User: The target is a VOC family protein from Actinomycetes.

Target sequence: MTSALHPKLLVSDADAAIDFYAKTLGATPTIRVADDHGVVNHAELTLGTAVLALAQSVEEWGWHDPASLGGSPVLVTANVSDPDATADRMVQLGGELVIPVEDRPYGKRQGRVRDPFGHLWVISGDLREGAAHPS

Starting binder: GMTLYEQVIPSARKSIIEVNGKKYTPTSRQGKKYFIKFYRLMAGDMDDEEIREELLRMADKLERELQ

Folding the sequences together gives this model.
Amino acid sequence: MTSALHPKLLVSDADAAIDFYAKTLGATPTIRVADDHGVVNHAELTLGTAVLALAQSVEEWGWHDPASLGGSPVLVTANVSDPDATADRMVQLGGELVIPVEDRPYGKRQGRVRDPFGHLWVISGDLREGAAHPS
Amino acid sequence: GMTLYEQVIPSARKSIIEVNGKKYTPTSRQGKKYFIKFYRLMAGDMDDEEIREELLRMADKLERELQ
């Protein structure tokens, strides 16, 4: 058994978030727990071997989404095969590009996107094919 | 209005759990197993002691029904 982390993201609209992460990250929705008013108290998606959990923010429970707080204390890194395409999909579906996707001197191709729910994503992948480490 | 307890507990009790597209209520054996896990997970998420204890009691009741 290998140790793992499963973040649980709080969002203003959990069903919209499930759809967004499925379409942008290619995550597969697996579990959805919702009450008779449609409030999703727990959901899970899988991305490769990772699990991304999320739930509807509920102010009365002290469960706040980043938009309601004016920011997020967390940067979540998504390691993806094509960081350009992933970030583009996020922006096309309502995200905001915060830092452009570029080859970085530490050997990764990375950008940063704020999703429509206020969560901050570092979209990370391998350097472009043929890129050399500059001397 | 409603207290936090009056919001959370009925919401949890009236939930539907969907696993890979299949919907469950706490009426079938498999549904009871999923709801036990959910109630215990939710109890771990809540700060309020009374809500935690009730969620755990709800899980224990379903567990007894499976025996």
């Amino acid at each position: 058994m290998t140790s793992a982390l499963h973040p649980k993201l709080l969002v203003s609209d959990a069903d919209a978030a499930i759809d967004f992460y499925a379409k942008t990250l290619g995550a597969t929705p697996t579990i959805r727990v919702a009450d008779d008013h449609g409030v999703v108290n727990h959901a899970e998606l899988t991305l490769g071997t990772a699990v991304l959990a999320l739930a509807q923010s509920v102010e009365e429970w002290g469960w706040h989404d980043p938009a309601s707080l004016g920011g997020s204390p967390v940067l979540v890194t998504a390691n993806v095969s094509d960081p350009d395409a992933t970030a583009d999909r996020m922006v096309q579906l309502g995200g905001e590009l915060v830092i452009p996707v570029e080859d970085r001197p530490y050997g990764k191709r990375q950008g940063r996107v704020r999703d429509p729910f206020g969560h901050l994503w570092v979209i990370s992948g391998d350097l472009r094919e043929g890129a050399a480490h500059p001397s | 209005g409603m207290t936090l307890y009056e919001q959370v507990i009925p919401s949890a009790r009236k939930s539907i759990i969907e696993v890979n597209g299949k919907k469950y209520t706490p009426t079938s054996r498999q549904g009871k197993k999923y709801f036990i896990k959910f109630y215990r997970l939710m109890a771990g998420d809540m700060d309020d002691e009374e809500i935690r204890e009730e969620l755990l009691r709800m899980a224990d009741k379903l567990e007894r029904e499976l025996q």

All structures and changes in binding here are computed predictions, unconfirmed by measurement.

Does F38A with D45A push the binder's predicted affinity up or down?

Advisor: Down, by a large margin. Both swaps shorten side chains in the binder's second helix. F38 lies against the target's V33 and N41, while alanine reaches only V33. D45 forms a salt bridge with the target's K8 and touches W63, which alanine merely grazes. Either loss could be responsible. The starting design remains the reference, the best so far.

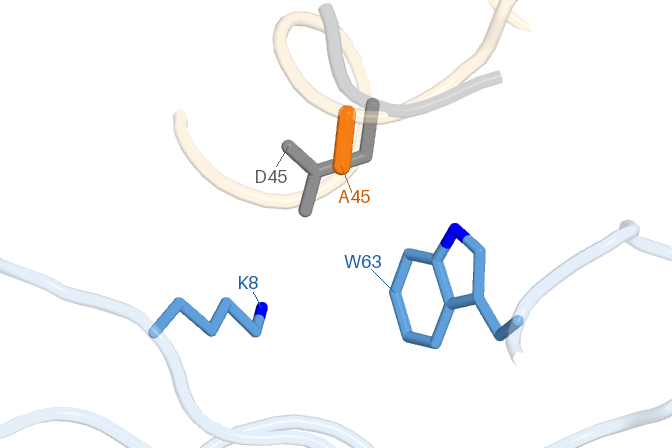
D45A beside the target's K8 and W63, with the old side chain gray, the new one orange and target residues blue. Dashes in these pictures mark polar contacts in a single prediction; only those that persist from model to model count as bonds in the text.

User: How should the L41T and D45W variant rank against the reference in predicted binding?

Advisor: About level, so neither swap is kept. Threonine gives up the binder's L41 contact with the target's H42. Tryptophan loses the K8 salt bridge but spreads across the target's N41, H42, W61 and W63. That broad contact may offset the losses.

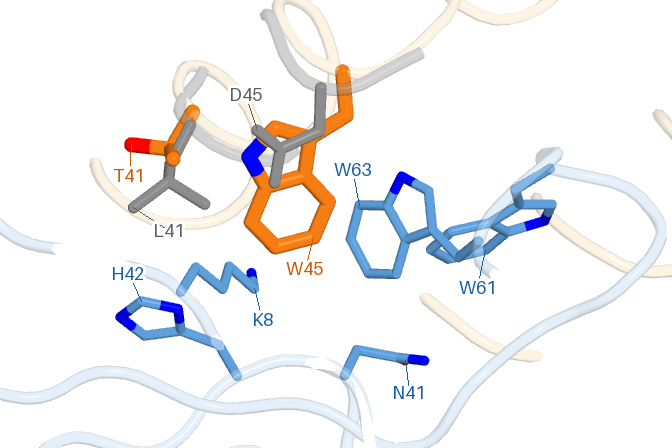
D45W and L41T near the target's K8, N41, H42, W61 and W63.

User: With S11R and M46Y, is modelled binding tightened or loosened?

Advisor: Loosened, by the look of it. S11, in the binder's first helix, hydrogen bonds to the target's D35 and N41. Arginine trades those bonds for a salt bridge to D35 and contact with H37. The new loop tyrosine reaches the target's W61, while the binder's M42 loses it. The new contacts apparently fail to repay the old, and both swaps are dropped.

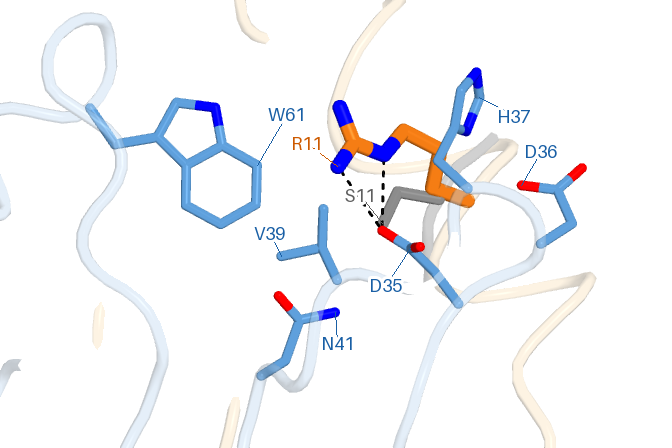
S11R among the target's D35, H37 and N41.

User: Would I17Y hurt the binder's predicted grip?

Advisor: No, it is expected to improve it. This position is on the binder strand that pairs with a target strand. Isoleucine touches only the target's V33, whereas tyrosine covers I31 too, probably burying more hydrophobic surface. Nearby, the binder's S15 gains a hydrogen bond to the target's N41. This variant becomes the reference.

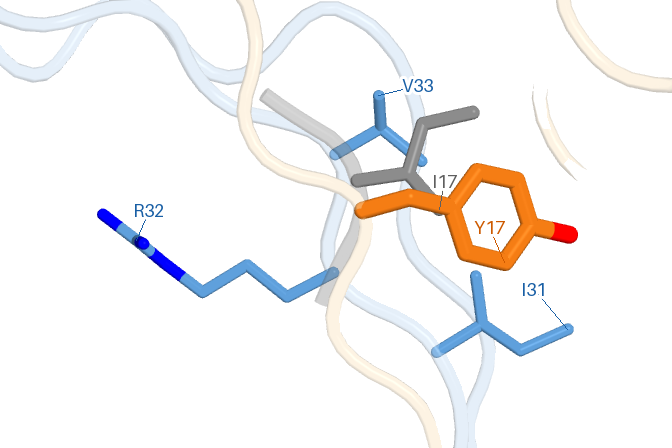
I17Y alongside the target's I31, R32 and V33.

User: I'd welcome your opinion on whether I16L moves the computed affinity up or down.

Advisor: Neither direction, it seems. Both residues make the same backbone hydrogen bond with the target's A34. That bond uses no side-chain atoms, which may explain why a similar hydrophobic residue serves equally well. I16 stays.

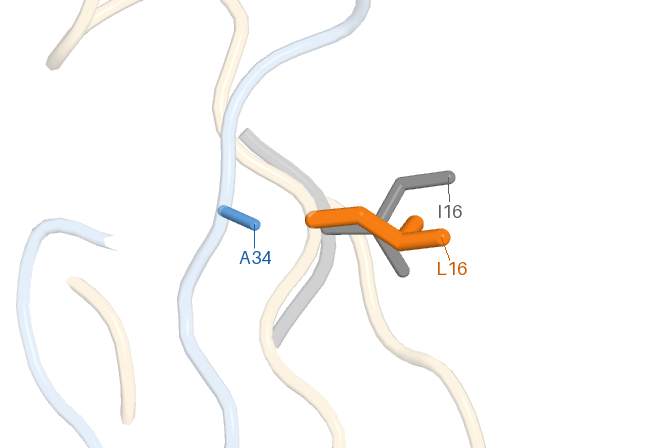
I16L next to the target's A34.

User: Where does D45Q rank against the reference?

Advisor: Level with it in predicted binding. Glutamine replaces the salt bridge to the target's K8 with a hydrogen bond and loses contact with W63. A negative charge therefore seems dispensable here when a neutral polar group can engage the lysine. The reference keeps D45.

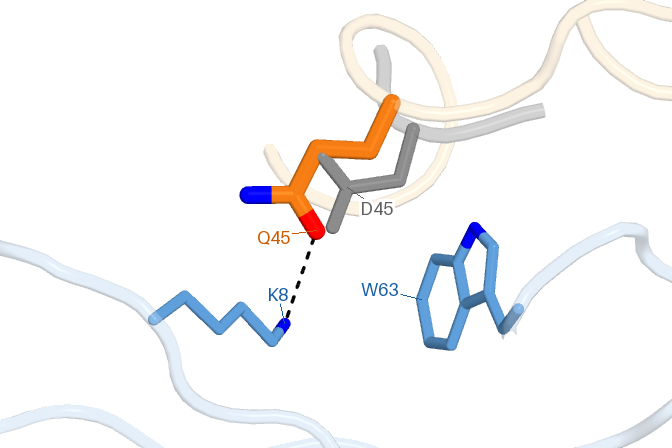
D45Q with the target's K8 and W63.

User: Do S11N, E18M, N20K and D45S together tighten or loosen binding in the model?

Advisor: They loosen it greatly. The binder's N11 still hydrogen bonds to the target's D35 and now touches W61, but loses the bond to N41, as does the binder's S15. M18 and K20 preserve the backbone pairing with the target's R32 and T30. S45 touches W63 but no longer engages K8. The missing polar contacts are plausible causes, though no single swap can be blamed. None is kept.

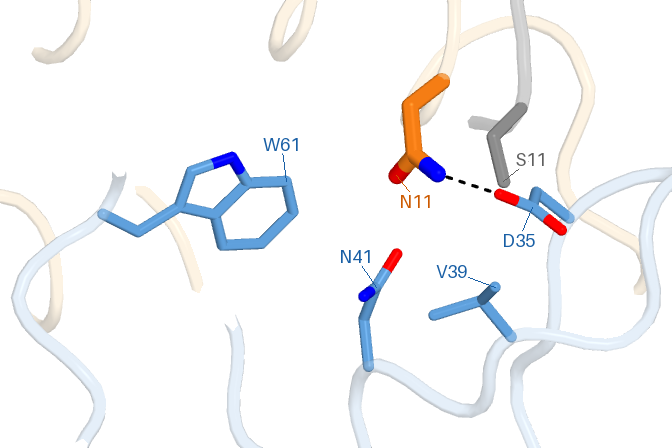
S11N near the target's D35, N41 and W61.

User: Would the P10E and D45E variant weaken the modelled hold on the target?

Advisor: No, it is predicted to strengthen it. The longer glutamate at binder position 45 retains the K8 salt bridge and the W63 contact, and also rests against K8 itself. Position 10 makes no lasting target contact before or after, although removing a proline could steady the first helix. Either may contribute, and both enter the new reference.

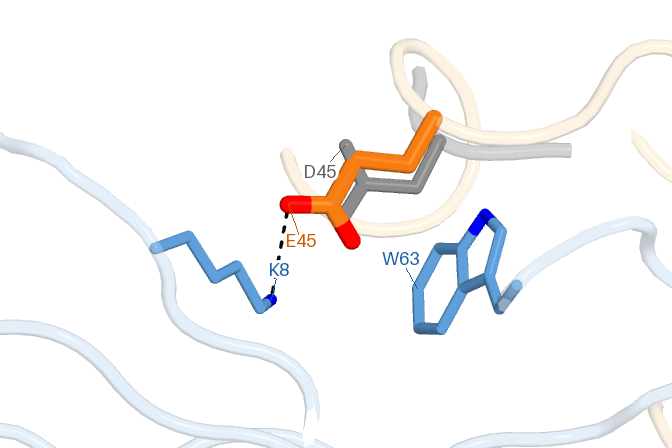
D45E beside the target's K8 and W63.

User: Which way do E18Q and L41R push the expected affinity?

Advisor: Neither way, apparently. The binder's Q18 keeps its backbone bond and contact with the target's R32 and adds another hydrogen bond to it. R41 lies against the target's H42 as leucine does, perhaps through the hydrocarbon part of its side chain. The extra bond brings no evident gain, so the reference stands.

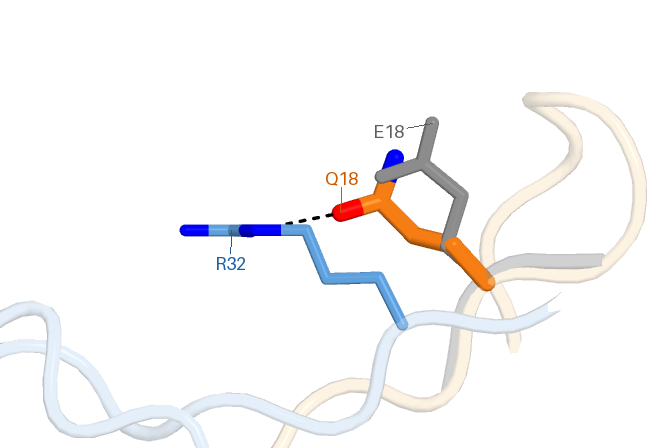
E18Q next to the target's R32.

User: How does Y17I with M42S compare with the reference?

Advisor: It is predicted to bind about as well. Isoleucine gives up the target's I31, and serine loses the contact that the binder's M42 makes with W61. The binder's K14 gains a backbone hydrogen bond to the target's D36, which might compensate, but the contacts don't fully explain the tie, given tyrosine's earlier benefit. Y17 and M42 stay.

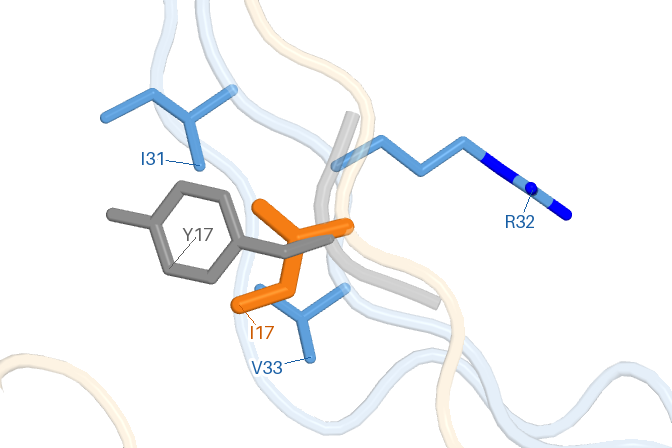
Y17I alongside the target's I31, R32 and V33.

User: With Y34H, is predicted binding tighter or looser?

Advisor: Seemingly neither. This position in the binder's second helix has no persistent contact with the target as tyrosine or histidine, so the interface probably has little to respond to. Y34 is retained.

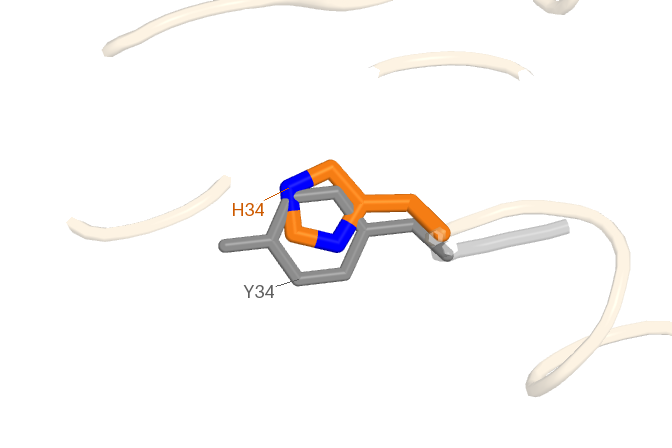
Y34H, with no target residue close enough to be drawn.

User: Would E18R with V19A hurt the binder's computed grip?

Advisor: Yes, it is predicted to weaken it severely, and the binder shifts position. Its E18 lies against the target's R32 and pairs with that backbone, but arginine does neither. Alanine loses V19's faint touch on the target's T30, and the binder's N20 loses its backbone bond to T30. Repulsion between the arginines could be opening the strand pairing, though losing valine, a good strand former, may also matter. Both swaps are discarded.

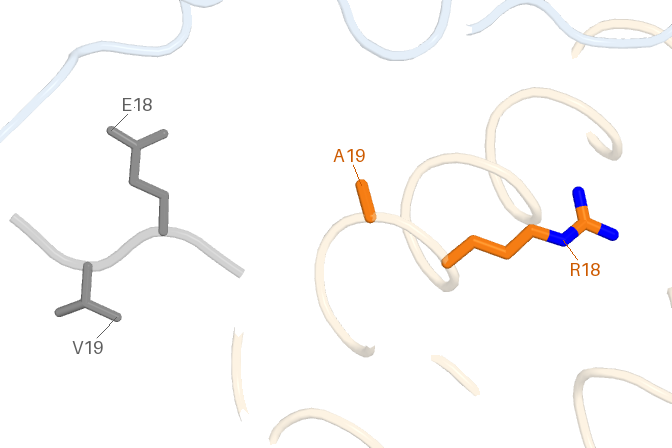
E18R and V19A, with the old binder laid onto the new pose and no target residue near enough to draw.

User: Do I16E, Y17W, E18L and L41F send the predicted affinity up or down?

Advisor: Sharply down. The binder's strand keeps its backbone bonds to the target's A34 and R32, and W17 still covers I31 and V33, but L18 no longer rests against R32. F41 touches the target's K8 as well as H42, while the binder's E45 loses its close fit with K8 and M46 loses W63. The phenylalanine may crowd that patch, but the cause isn't isolated. The reference is unchanged.

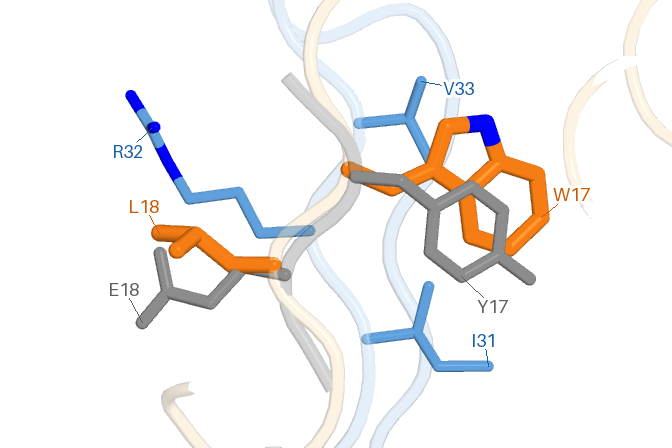
Y17W and E18L beside the target's I31, R32 and V33.

User: How should a variant with T3S, L4K, A12L and M42L be ranked?

Advisor: Above the reference in predicted binding. The binder's L42 touches both of the target's tryptophans, W61 and W63, where methionine reaches only W61. K4 trades leucine's W61 contact for a salt bridge with the target's E60. L12 newly brushes D35, N41 and W61, while position 3 stays out of contact. The binder's S11 moves its hydrogen bonds to the target's D36 and H37, and its F38 gains H42. Closer hydrophobic packing may help, but the credit belongs to the set, which forms the new reference.

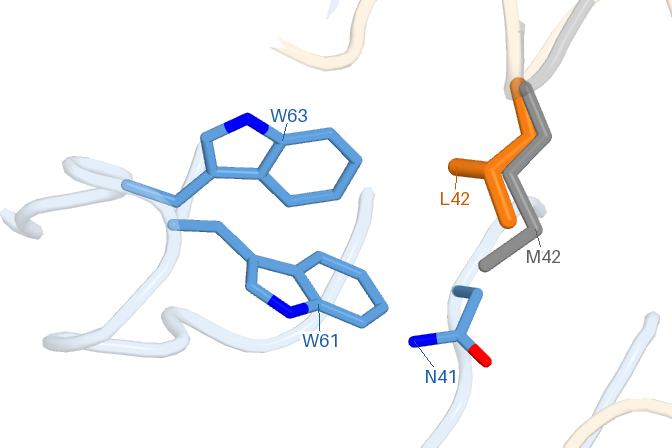
M42L near the target's N41, W61 and W63.

User: Does going back with K4L tighten or loosen modelled binding?

Advisor: Neither, by the look of it. Leucine loses the salt bridge to the target's E60 without finding another stable contact, and the binder's L42 slips off W61. Since the outcome holds anyway, that salt bridge is unlikely to explain the preceding gain. K4 stays.

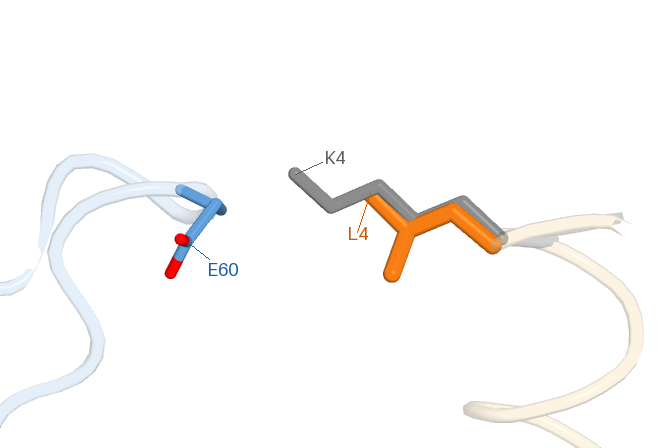
K4L beside the target's E60.

User: Would L12T with L42W cost the binder any predicted grip?

Advisor: Yes, weaker binding is expected. Threonine loses L12's light contacts with the target's D35, N41 and W61. Tryptophan keeps W61 and W63 and adds N41, but the binder's S11 loses its hydrogen bonds to the target's D36 and H37. The bulky ring or the loss of L12 may unsettle the first helix. Neither swap is kept.

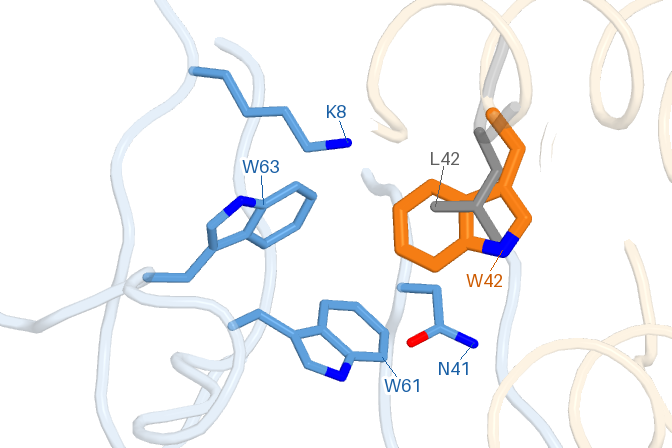
L42W among the target's K8, N41, W61 and W63.

User: Which design is best overall, and what does this target want from a binder?

Advisor: The best carries T3S, L4K, P10E, A12L, I17Y, M42L and D45E. It is predicted to bind far better than the start, with a confidently modelled interface.

Final binder: GMSKYEQVIESLRKSIYEVNGKKYTPTSRQGKKYFIKFYRLLAGEMDDEEIREELLRMADKLERELQ

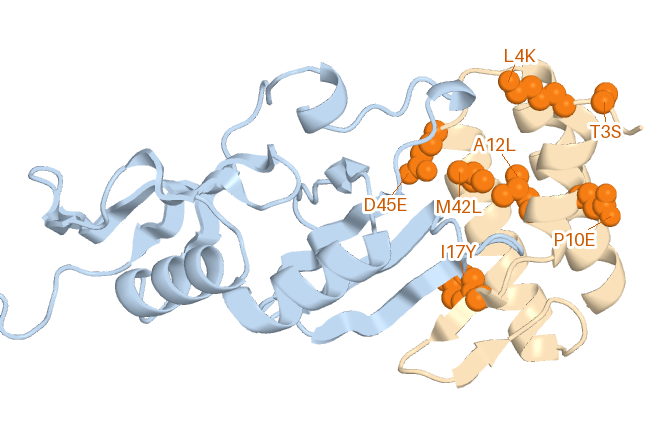
The whole final complex, with the target pale blue, the binder pale orange and side chains that differ from the start as orange spheres.

The predictions favor backbone pairing of binder positions 16, 18 and 20 with the target's A34, R32 and T30. Tyrosine at 17 suits the target's hydrophobic I31 and V33, and glutamate or glutamine at 18 suits R32.

On the binder's helices, they favor hydrophobic residues: F38 against the target's V33, N41 and H42, L41 against H42, and V8 and L42 by the tryptophans, although positions 41 and 42 tolerate some polar replacements. A small hydrogen-bonding serine at 11 fits the target's D35 to H37 loop. Position 45 does best in designs with glutamate facing the target's K8, with aspartate and glutamine also workable. Positions 4 and 34 appear forgiving.

The predictions disfavor designs with arginine at 11 or 18, methionine or leucine at 18, alanine at 38, very short residues at 45, or large aromatics at 41 or 42. Each warning comes from combined swaps, so it remains tentative for any single residue.